Interviewer: What surface of the target does this nanobody cover?

Designer: A largely acidic patch on an antibiotic biosynthesis monooxygenase from a Saprospirales bacterium, where a loop lies beside helices and a strand. The structures and binding outcomes here are all computed, and none is measured.

Interviewer: The target's sequence is: MIKRIVKLRIRLEEQETFKALFLQSKSTIQSFDCYHVECLQAIDNPYIFFTYSHWASVEALNEYRNSDEFATIWKKTKALFGDRAEAWSTEEVITRDNK

The starting nanobody is: QVQLQESGGGLVQAGGSLRLSCAASERPISDYTVGWFRQAPGREREFLAQIRWDKDKPYYAESVKDRTTISRDNAKNTVYLEMNNLNADDTGIYFCAATERKFTSNPGRWDYWGQGTQVTVSS

Modelled complex:
Amino acid sequence: MIKRIVKLRIRLEEQETFKALFLQSKSTIQSFDCYHVECLQAIDNPYIFFTYSHWASVEALNEYRNSDEFATIWKKTKALFGDRAEAWSTEEVITRDNK
Amino acid sequence: QVQLQESGGGLVQAGGSLRLSCAASERPISDYTVGWFRQAPGREREFLAQIRWDKDKPYYAESVKDRTTISRDNAKNTVYLEMNNLNADDTGIYFCAATERKFTSNPGRWDYWGQGTQVTVSS
Repeated sequence: MIKRIVKLRIRLEEQETFKALFLQSKSTIQSFDCYHVECLQAIDNPYIFFTYSHWASVEALNEYRNSDEFATIWKKTKALFGDRAEAWSTEEVITRDNK
Repeated sequence: QVQLQESGGGLVQAGGSLRLSCAASERPISDYTVGWFRQAPGREREFLAQIRWDKDKPYYAESVKDRTTISRDNAKNTVYLEMNNLNADDTGIYFCAATERKFTSNPGRWDYWGQGTQVTVSS
């Protein structure tokens, strides 16, 4: 299971446009074995958004990231940037500190 | 609903090849991503290959990609699986399946299944 985090810096005048774009894109993203995707905004800095998504595998994520669907969504998203985006593909760190 | 029927199974000599057909009816095969799976007795279904509905873009499981080809013929409403250099581990029931998703290798995310065709590899 891949947990992917994308940090986005969206111009303040484009925030509602970005939220609408995310909502319109959600079903397309989930057609690529994405089991969860959500959009988060920093409470104290509305300029900053995160997308947080769960992918079945690296292969599933790569099929999306290399798709025409991604290229279209990303082009529209980039048009709203106030600064560059950052992304991390992560895995859960499992710790056994209970008991 | 799309209905799927596999054919082309049977007895195959080790080192030989198979060519399976997945014929669709009631709906165009071009509306679906089509995948091939196989199941040996007592094992879970194993993903082999898929071809995306809106592109001629195949994807193969790593274990079989060097000897496997999936293809689609929209005029015949059929998807094919070819596999070469067969061995005893290739024996099992082969299923085709269809989904409206663009990509998945998880059997639980495929909506329509054929009945399966037996392939038996002999020495």

With each chain numbered sequentially, rather than by an antibody scheme, how do they meet?

Designer: In the binder's CDR2, Arg52, Lys55 and Lys57 form salt bridges with the target's Glu69, Asp68 and Glu63, respectively. CDR3 runs along the target's Gln30 to Tyr35, with binder Lys102 and Phe103 hydrogen-bonding to Ser31, backbone to backbone. Every mutation is in the binder, and each variant is compared with the baseline, the best design so far.

Interviewer: What does Asp54Arg + Arg101Lys do?

Designer: Predicted stability is about the same, so the baseline stays. In CDR2, replacing Asp54 removes a negative charge near the target's Glu69, but the arginine finds no lasting partner. In CDR3, Lys101 rests against target Ser31 instead of hydrogen-bonding to Gln30's backbone, and binder Lys102 loses its bridge to Glu69. Gains and losses may cancel.

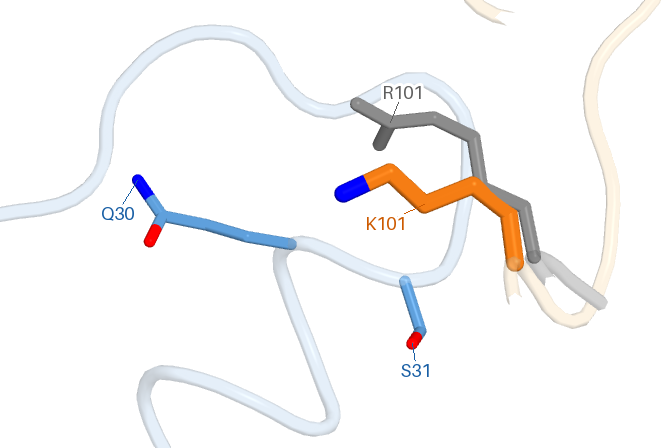
Arg101Lys near the target's Gln30 and Ser31, with the old side chain gray, the new one orange and target residues blue. The close-ups each come from a single predicted structure, whose polar contacts are dashed; the text counts only contacts that most of the models share.

Interviewer: And Tyr59Gln + Ser105Thr?

Designer: That is predicted to be roughly neutral and is not kept. The binder's Tyr59 lies against target Glu59 and Glu63, whereas glutamine only grazes Glu63, and binder Lys57 loses its salt bridge. Thr105 preserves serine's backbone hydrogen bond to target Asp33. The contacts don't explain why the losses cost so little.

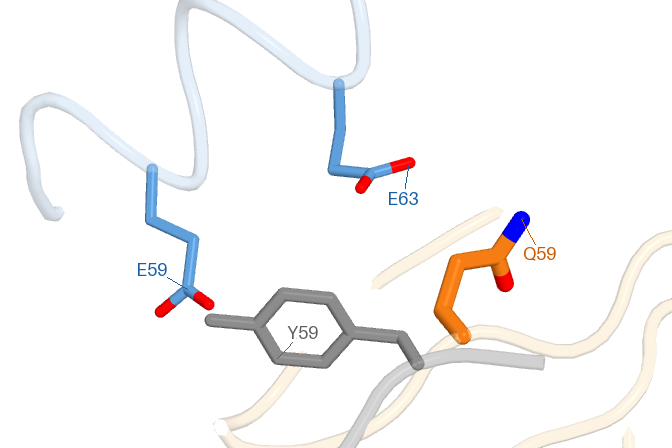
Tyr59Gln with the target's Glu59 and Glu63.

Interviewer: How about Lys55Arg + Asn106Glu?

Designer: Again, the predicted stability hardly moves, and the baseline stands. Arg55 keeps the salt bridge to target Asp68, so either basic residue seems to serve. Glu106 gives up asparagine's hydrogen bond to target Tyr35 and brings negative charge near Asp33, while binder Lys57 loses its bridge. Those changes look unfavorable, yet they are tolerated.

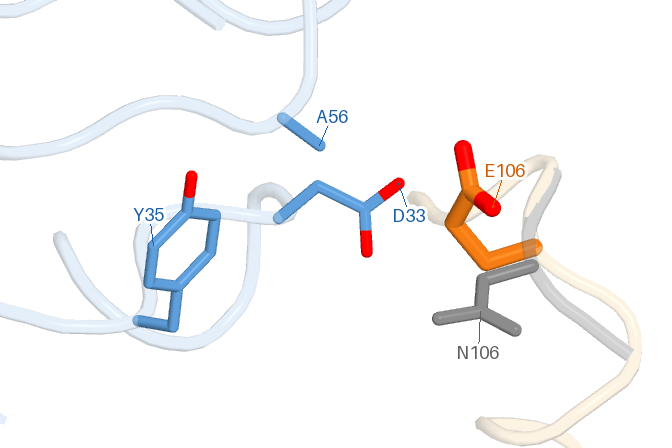
Asn106Glu with the target's Asp33, Tyr35 and Ala56.

Interviewer: What happens with Lys102Arg + Asn106Asp?

Designer: The complex is predicted to be about as stable as before, so neither is adopted. Arg102 retains lysine's contacts, adds a hydrogen bond to target Ser31 and lies against Glu69 as well as bridging to it. Asp106 still hydrogen-bonds to target Tyr35, but binder Tyr59 loses contact with Glu59.

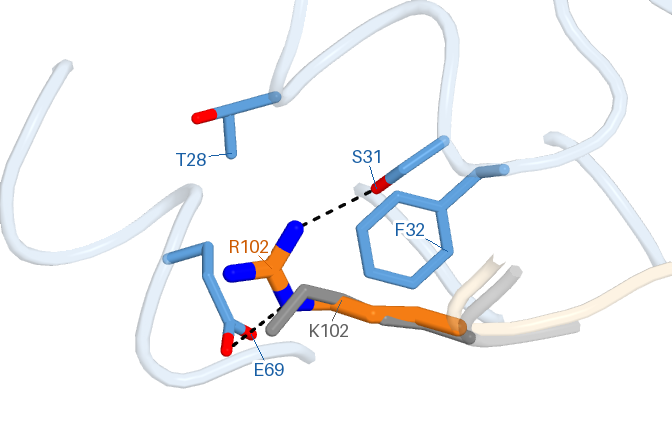
Lys102Arg with the target's Thr28, Ser31, Phe32 and Glu69.

Interviewer: What about Lys55Ile + Lys102Tyr + Phe103Tyr?

Designer: They are predicted to destabilize the complex greatly and are dropped. The binder cannot be placed reliably, so the new contacts are unknown. The lysines' replacements cannot form salt bridges with target Asp68 and Glu69, and Tyr103 adds a hydroxyl to a ring that nestled among target Phe32, Ala60 and Glu63. Any of these could be responsible.

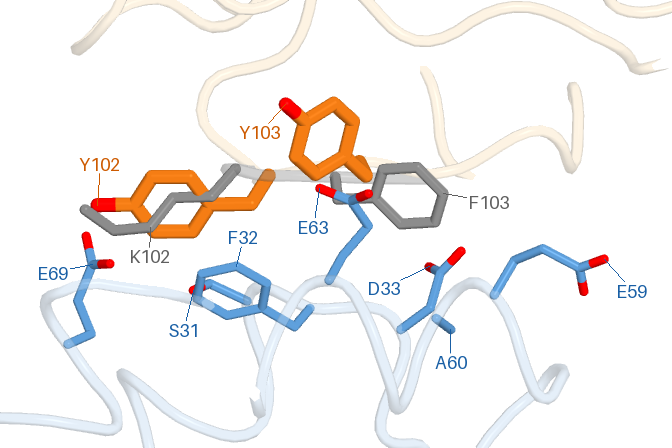
Phe103Tyr and Lys102Tyr laid onto the earlier design's pose, near target Ser31, Phe32, Asp33, Glu63 and Glu69.

Interviewer: And Lys57Arg + Lys102Arg?

Designer: This pair is predicted to stabilize the complex and becomes the baseline. Arg102 again adds a hydrogen bond to target Ser31 and closer contact with Glu69, plausibly because its broad guanidinium group offers more donors and surface than lysine's amine. Arg57 trades the bridge to target Glu63 for light contact with Asn66 and Ser67. Since Lys102Arg was neutral alongside Asn106Asp, it cannot take sole credit.

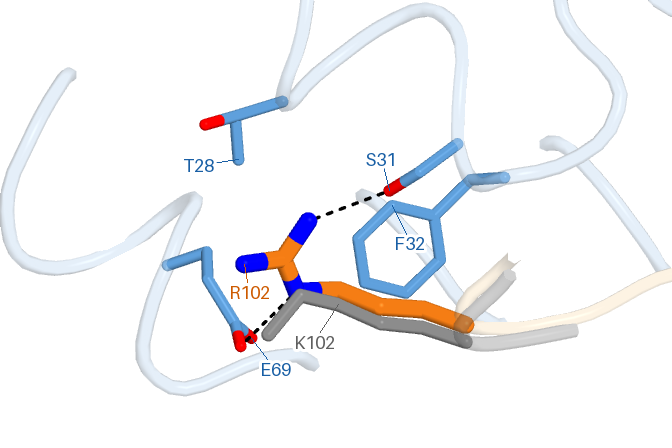
Lys102Arg beside the target's Thr28, Ser31, Phe32 and Glu69.

Interviewer: How does Thr104Ser + Ser105Gly fare?

Designer: It is predicted to destabilize the complex severely and is discarded. Both original residues hydrogen-bond to target Asp33, Ser105 through its backbone, but the variant has no dependable placement to compare. Losing threonine's methyl and introducing flexible glycine might loosen this stretch of CDR3.

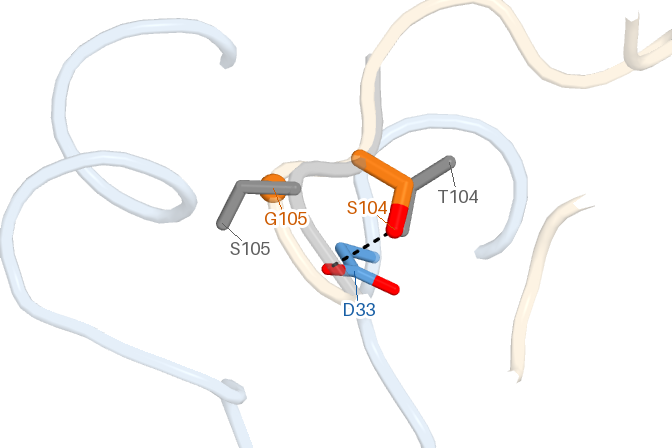
Thr104Ser and Ser105Gly with the target's Asp33.

Interviewer: What does Arg52Tyr + Arg101Val do?

Designer: The prediction is a large destabilization, so the baseline holds. How the chains would meet is uncertain. Binder Arg101 only skims target Gln30 and Ser31 in this baseline, whereas Arg52 bridges to Glu69, which tyrosine cannot do. That lost charge is a reasonable suspect, though valine could contribute.

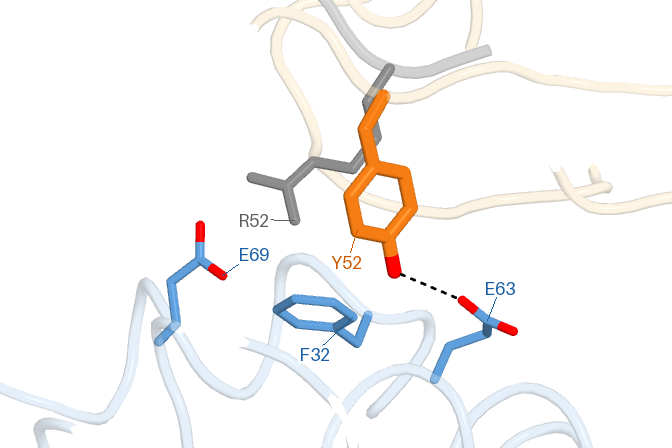
Arg52Tyr with the target's Phe32, Glu63 and Glu69.

Interviewer: And Phe103Tyr + Ser105Gly?

Designer: These are predicted to destabilize the complex sharply and are set aside, with no trustworthy arrangement emerging. In the baseline, Phe103 makes backbone hydrogen bonds to target Ser31 and Asp33, and its ring's niche may not suit a hydroxyl. Both mutations have appeared in other strongly destabilized variants, but neither alone, so the blame stays unresolved.

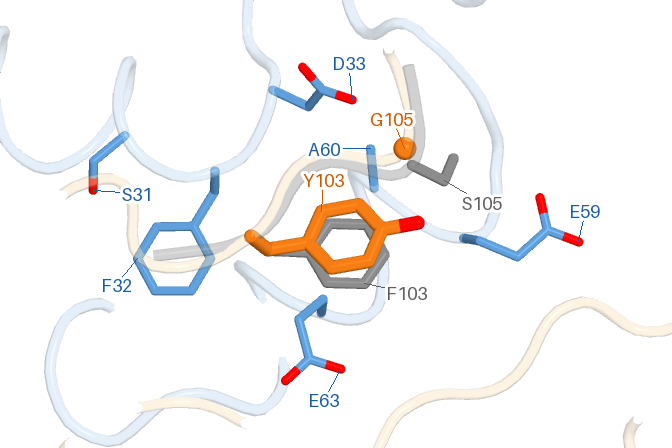
Phe103Tyr and Ser105Gly near the target's Ser31, Phe32, Asp33, Ala60 and Glu63.

Interviewer: How about Tyr32Phe + Arg101Leu + Asp111Ala?

Designer: Together they are predicted to stabilize the complex, and all are carried forward. Leu101 settles against target Ser31, which arginine only brushed, although binder Arg109 loses a hydrogen bond to Gln30's backbone. Binder positions 32, in CDR1, and 111, in CDR3, have no persistent target contact before or after. Leucine's fit may help, as may shedding a negative charge when facing an acidic surface.

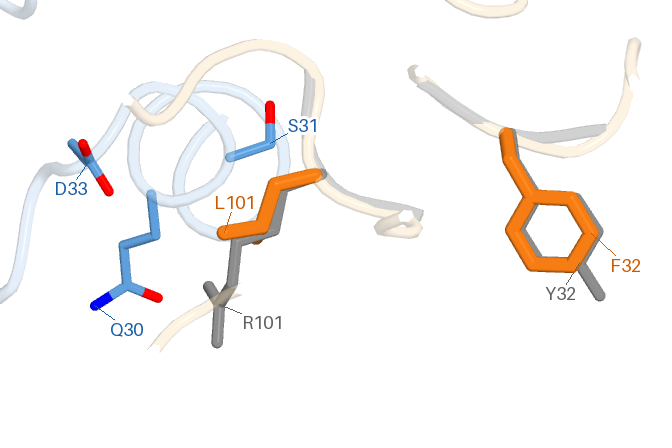
Arg101Leu and Tyr32Phe with the target's Gln30, Ser31 and Asp33.

Interviewer: What comes of Trp53Lys + Ser105Arg?

Designer: This variant is predicted to stabilize the complex and takes over as the baseline. Position 53, in CDR2, makes no lasting target contact either way. Arg105 gives up serine's backbone hydrogen bond and only grazes target Asp33 and Glu59. Meanwhile, binder Thr104 gains packing against Asp33, and binder Asp54 no longer sits close to Glu69. The added positive charge may also complement the acidic patch.

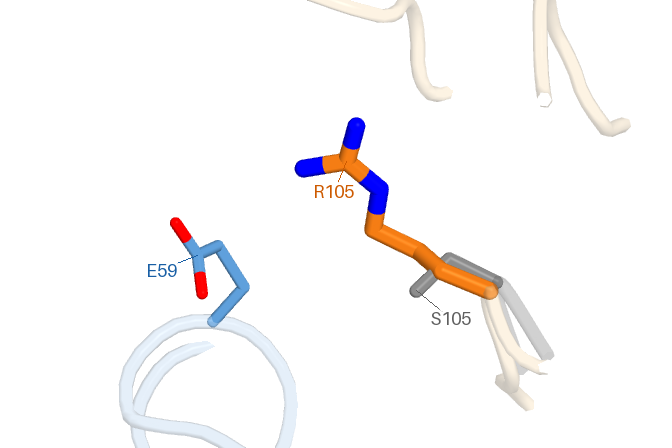
Ser105Arg with the target's Glu59.

Interviewer: And Arg57Met + Leu101Ile + Arg109Lys?

Designer: That combination is predicted to destabilize the complex substantially and is not kept. In this baseline Arg57 does bridge to target Glu63, and uncharged methionine loses that contact. Ile101 still rests on target Ser31. Lys109 keeps the salt bridge to target Asp33 but lacks arginine's contact with Tyr35. The losses at 57 and 109 are plausible causes.

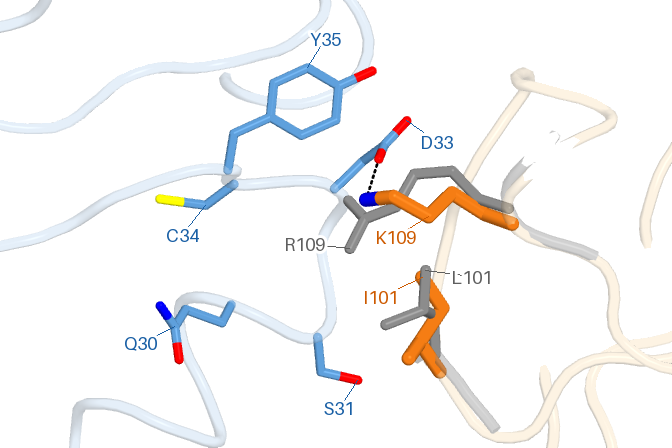
Leu101Ile and Arg109Lys near the target's Gln30, Ser31, Asp33 and Tyr35.

Interviewer: What about Tyr59Ala + Phe103Trp + Arg109Tyr?

Designer: A large destabilization is predicted, leaving the baseline in place. Ala59 no longer reaches target Glu59 or Glu63. Trp103 loses contact with target Phe32 and the backbone bond to Asp33, suggesting the larger ring fits poorly. Tyr109 touches target Asp33 and hydrogen-bonds to Tyr35, but forfeits the salt bridge. A new bridge from binder Arg105 to target Glu59 apparently cannot compensate.

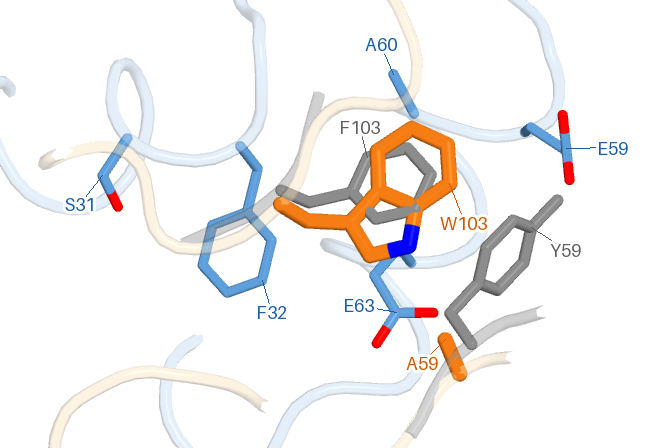
Phe103Trp and Tyr59Ala with the target's Ser31, Phe32, Glu59, Ala60 and Glu63.

Interviewer: How does Arg52Asn + Tyr59Gly + Asn106Gln do?

Designer: It is predicted to destabilize the complex heavily and is dropped. Asn52 loses the bridge to target Glu69, Gly59 loses the ring's contacts, and binder Asp54 is again near Glu69. Position 106 stays marginal, with glutamine just brushing target Tyr35. Binder Arg105 gains a bridge to target Glu59, but the weakened CDR2 contacts probably outweigh it.

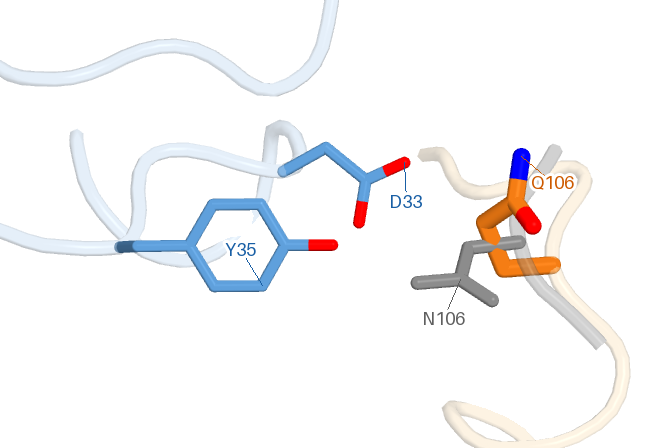
Asn106Gln with the target's Asp33 and Tyr35.

Interviewer: And Arg57Gly + Tyr59Met + Arg102Tyr?

Designer: This variant is predicted to destabilize the complex strongly, so it is not adopted. Gly57 loses the bridge to target Glu63, and Met59 touches Glu63 but no longer Glu59. Tyr102 keeps the backbone bond to target Ser31 but loses the additional hydrogen bond and the bridge to Glu69. The binder shifts, and its Phe103 parts from target Phe32. The charge pairs may help hold it in position.

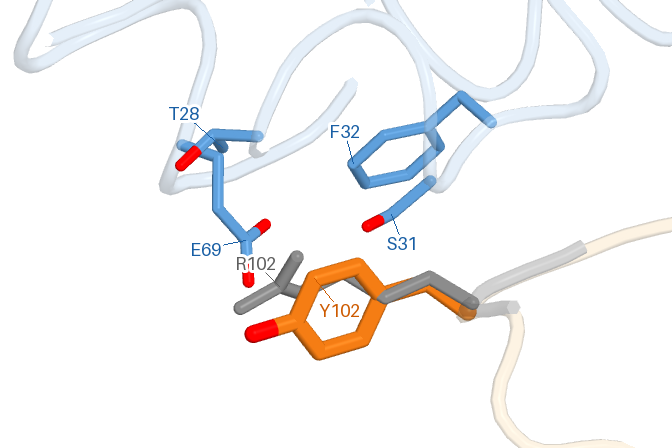
Arg102Tyr with the target's Thr28, Ser31, Phe32 and Glu69.

Interviewer: What does Arg105Phe + Asn106Trp + Arg109Tyr do?

Designer: It is predicted to destabilize the complex markedly, and the baseline remains. No reliable binding arrangement emerges. Aromatic rings replace polar or charged side chains around target Asp33 and Tyr35, including the arginine that bridged to Asp33. Crowding and lost positive charge are both possible explanations.

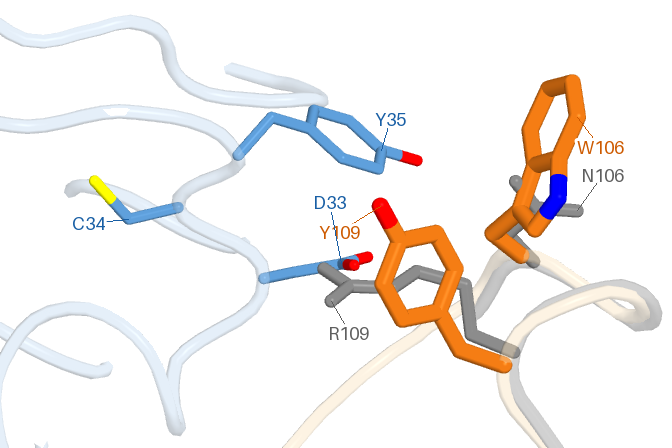
Arg109Tyr and Asn106Trp laid onto the earlier design's pose, with target Asp33, Cys34 and Tyr35.

Interviewer: Which design is best overall?

Designer: The one carrying Tyr32Phe + Trp53Lys + Lys57Arg + Arg101Leu + Lys102Arg + Ser105Arg + Asp111Ala. Its modelled interface is confident, and these mutations are predicted to stabilize the complex greatly relative to the start.

Its sequence is: QVQLQESGGGLVQAGGSLRLSCAASERPISDFTVGWFRQAPGREREFLAQIRKDKDRPYYAESVKDRTTISRDNAKNTVYLEMNNLNADDTGIYFCAATELRFTRNPGRWAYWGQGTQVTVSS

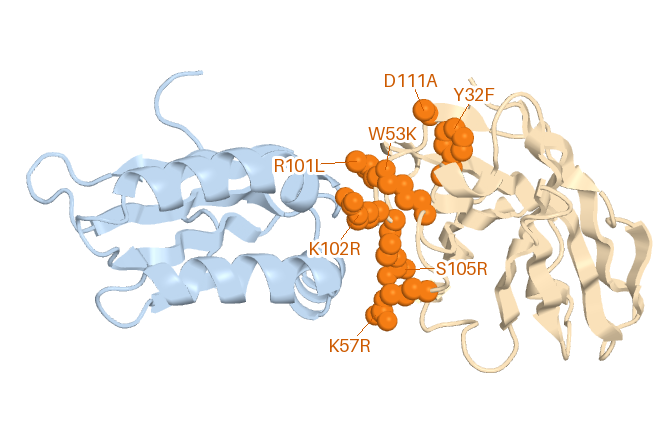
The whole final complex, with the target pale blue, the binder pale orange and side chains that differ from the start as orange spheres.

Interviewer: So what does this target want from a binder?

Designer: The predictions favor positive side chains facing its acids: binder Arg52 and Arg102 at Glu69, lysine or arginine at 55 for Asp68, Arg57 at Glu63, and Arg109 at Asp33 and Tyr35. They also favor a closely fitted CDR3, with Leu101 against target Ser31, the backbones of 102 and 103 bonded to Ser31, Phe103's ring between target Phe32 and the helix bearing Ala60, and Thr104 at Asp33. Binder Tyr59 covers target Glu59 and Glu63, although glutamine was tolerated, and position 106 accepts some polar alternatives.

They disfavor uncharged replacements for those salt-bridging residues, larger rings at 103, glycine at 105, very small residues at 59 and an aromatic cluster beside target Asp33. Because the mutations came in groups, these preferences are inferences from combinations.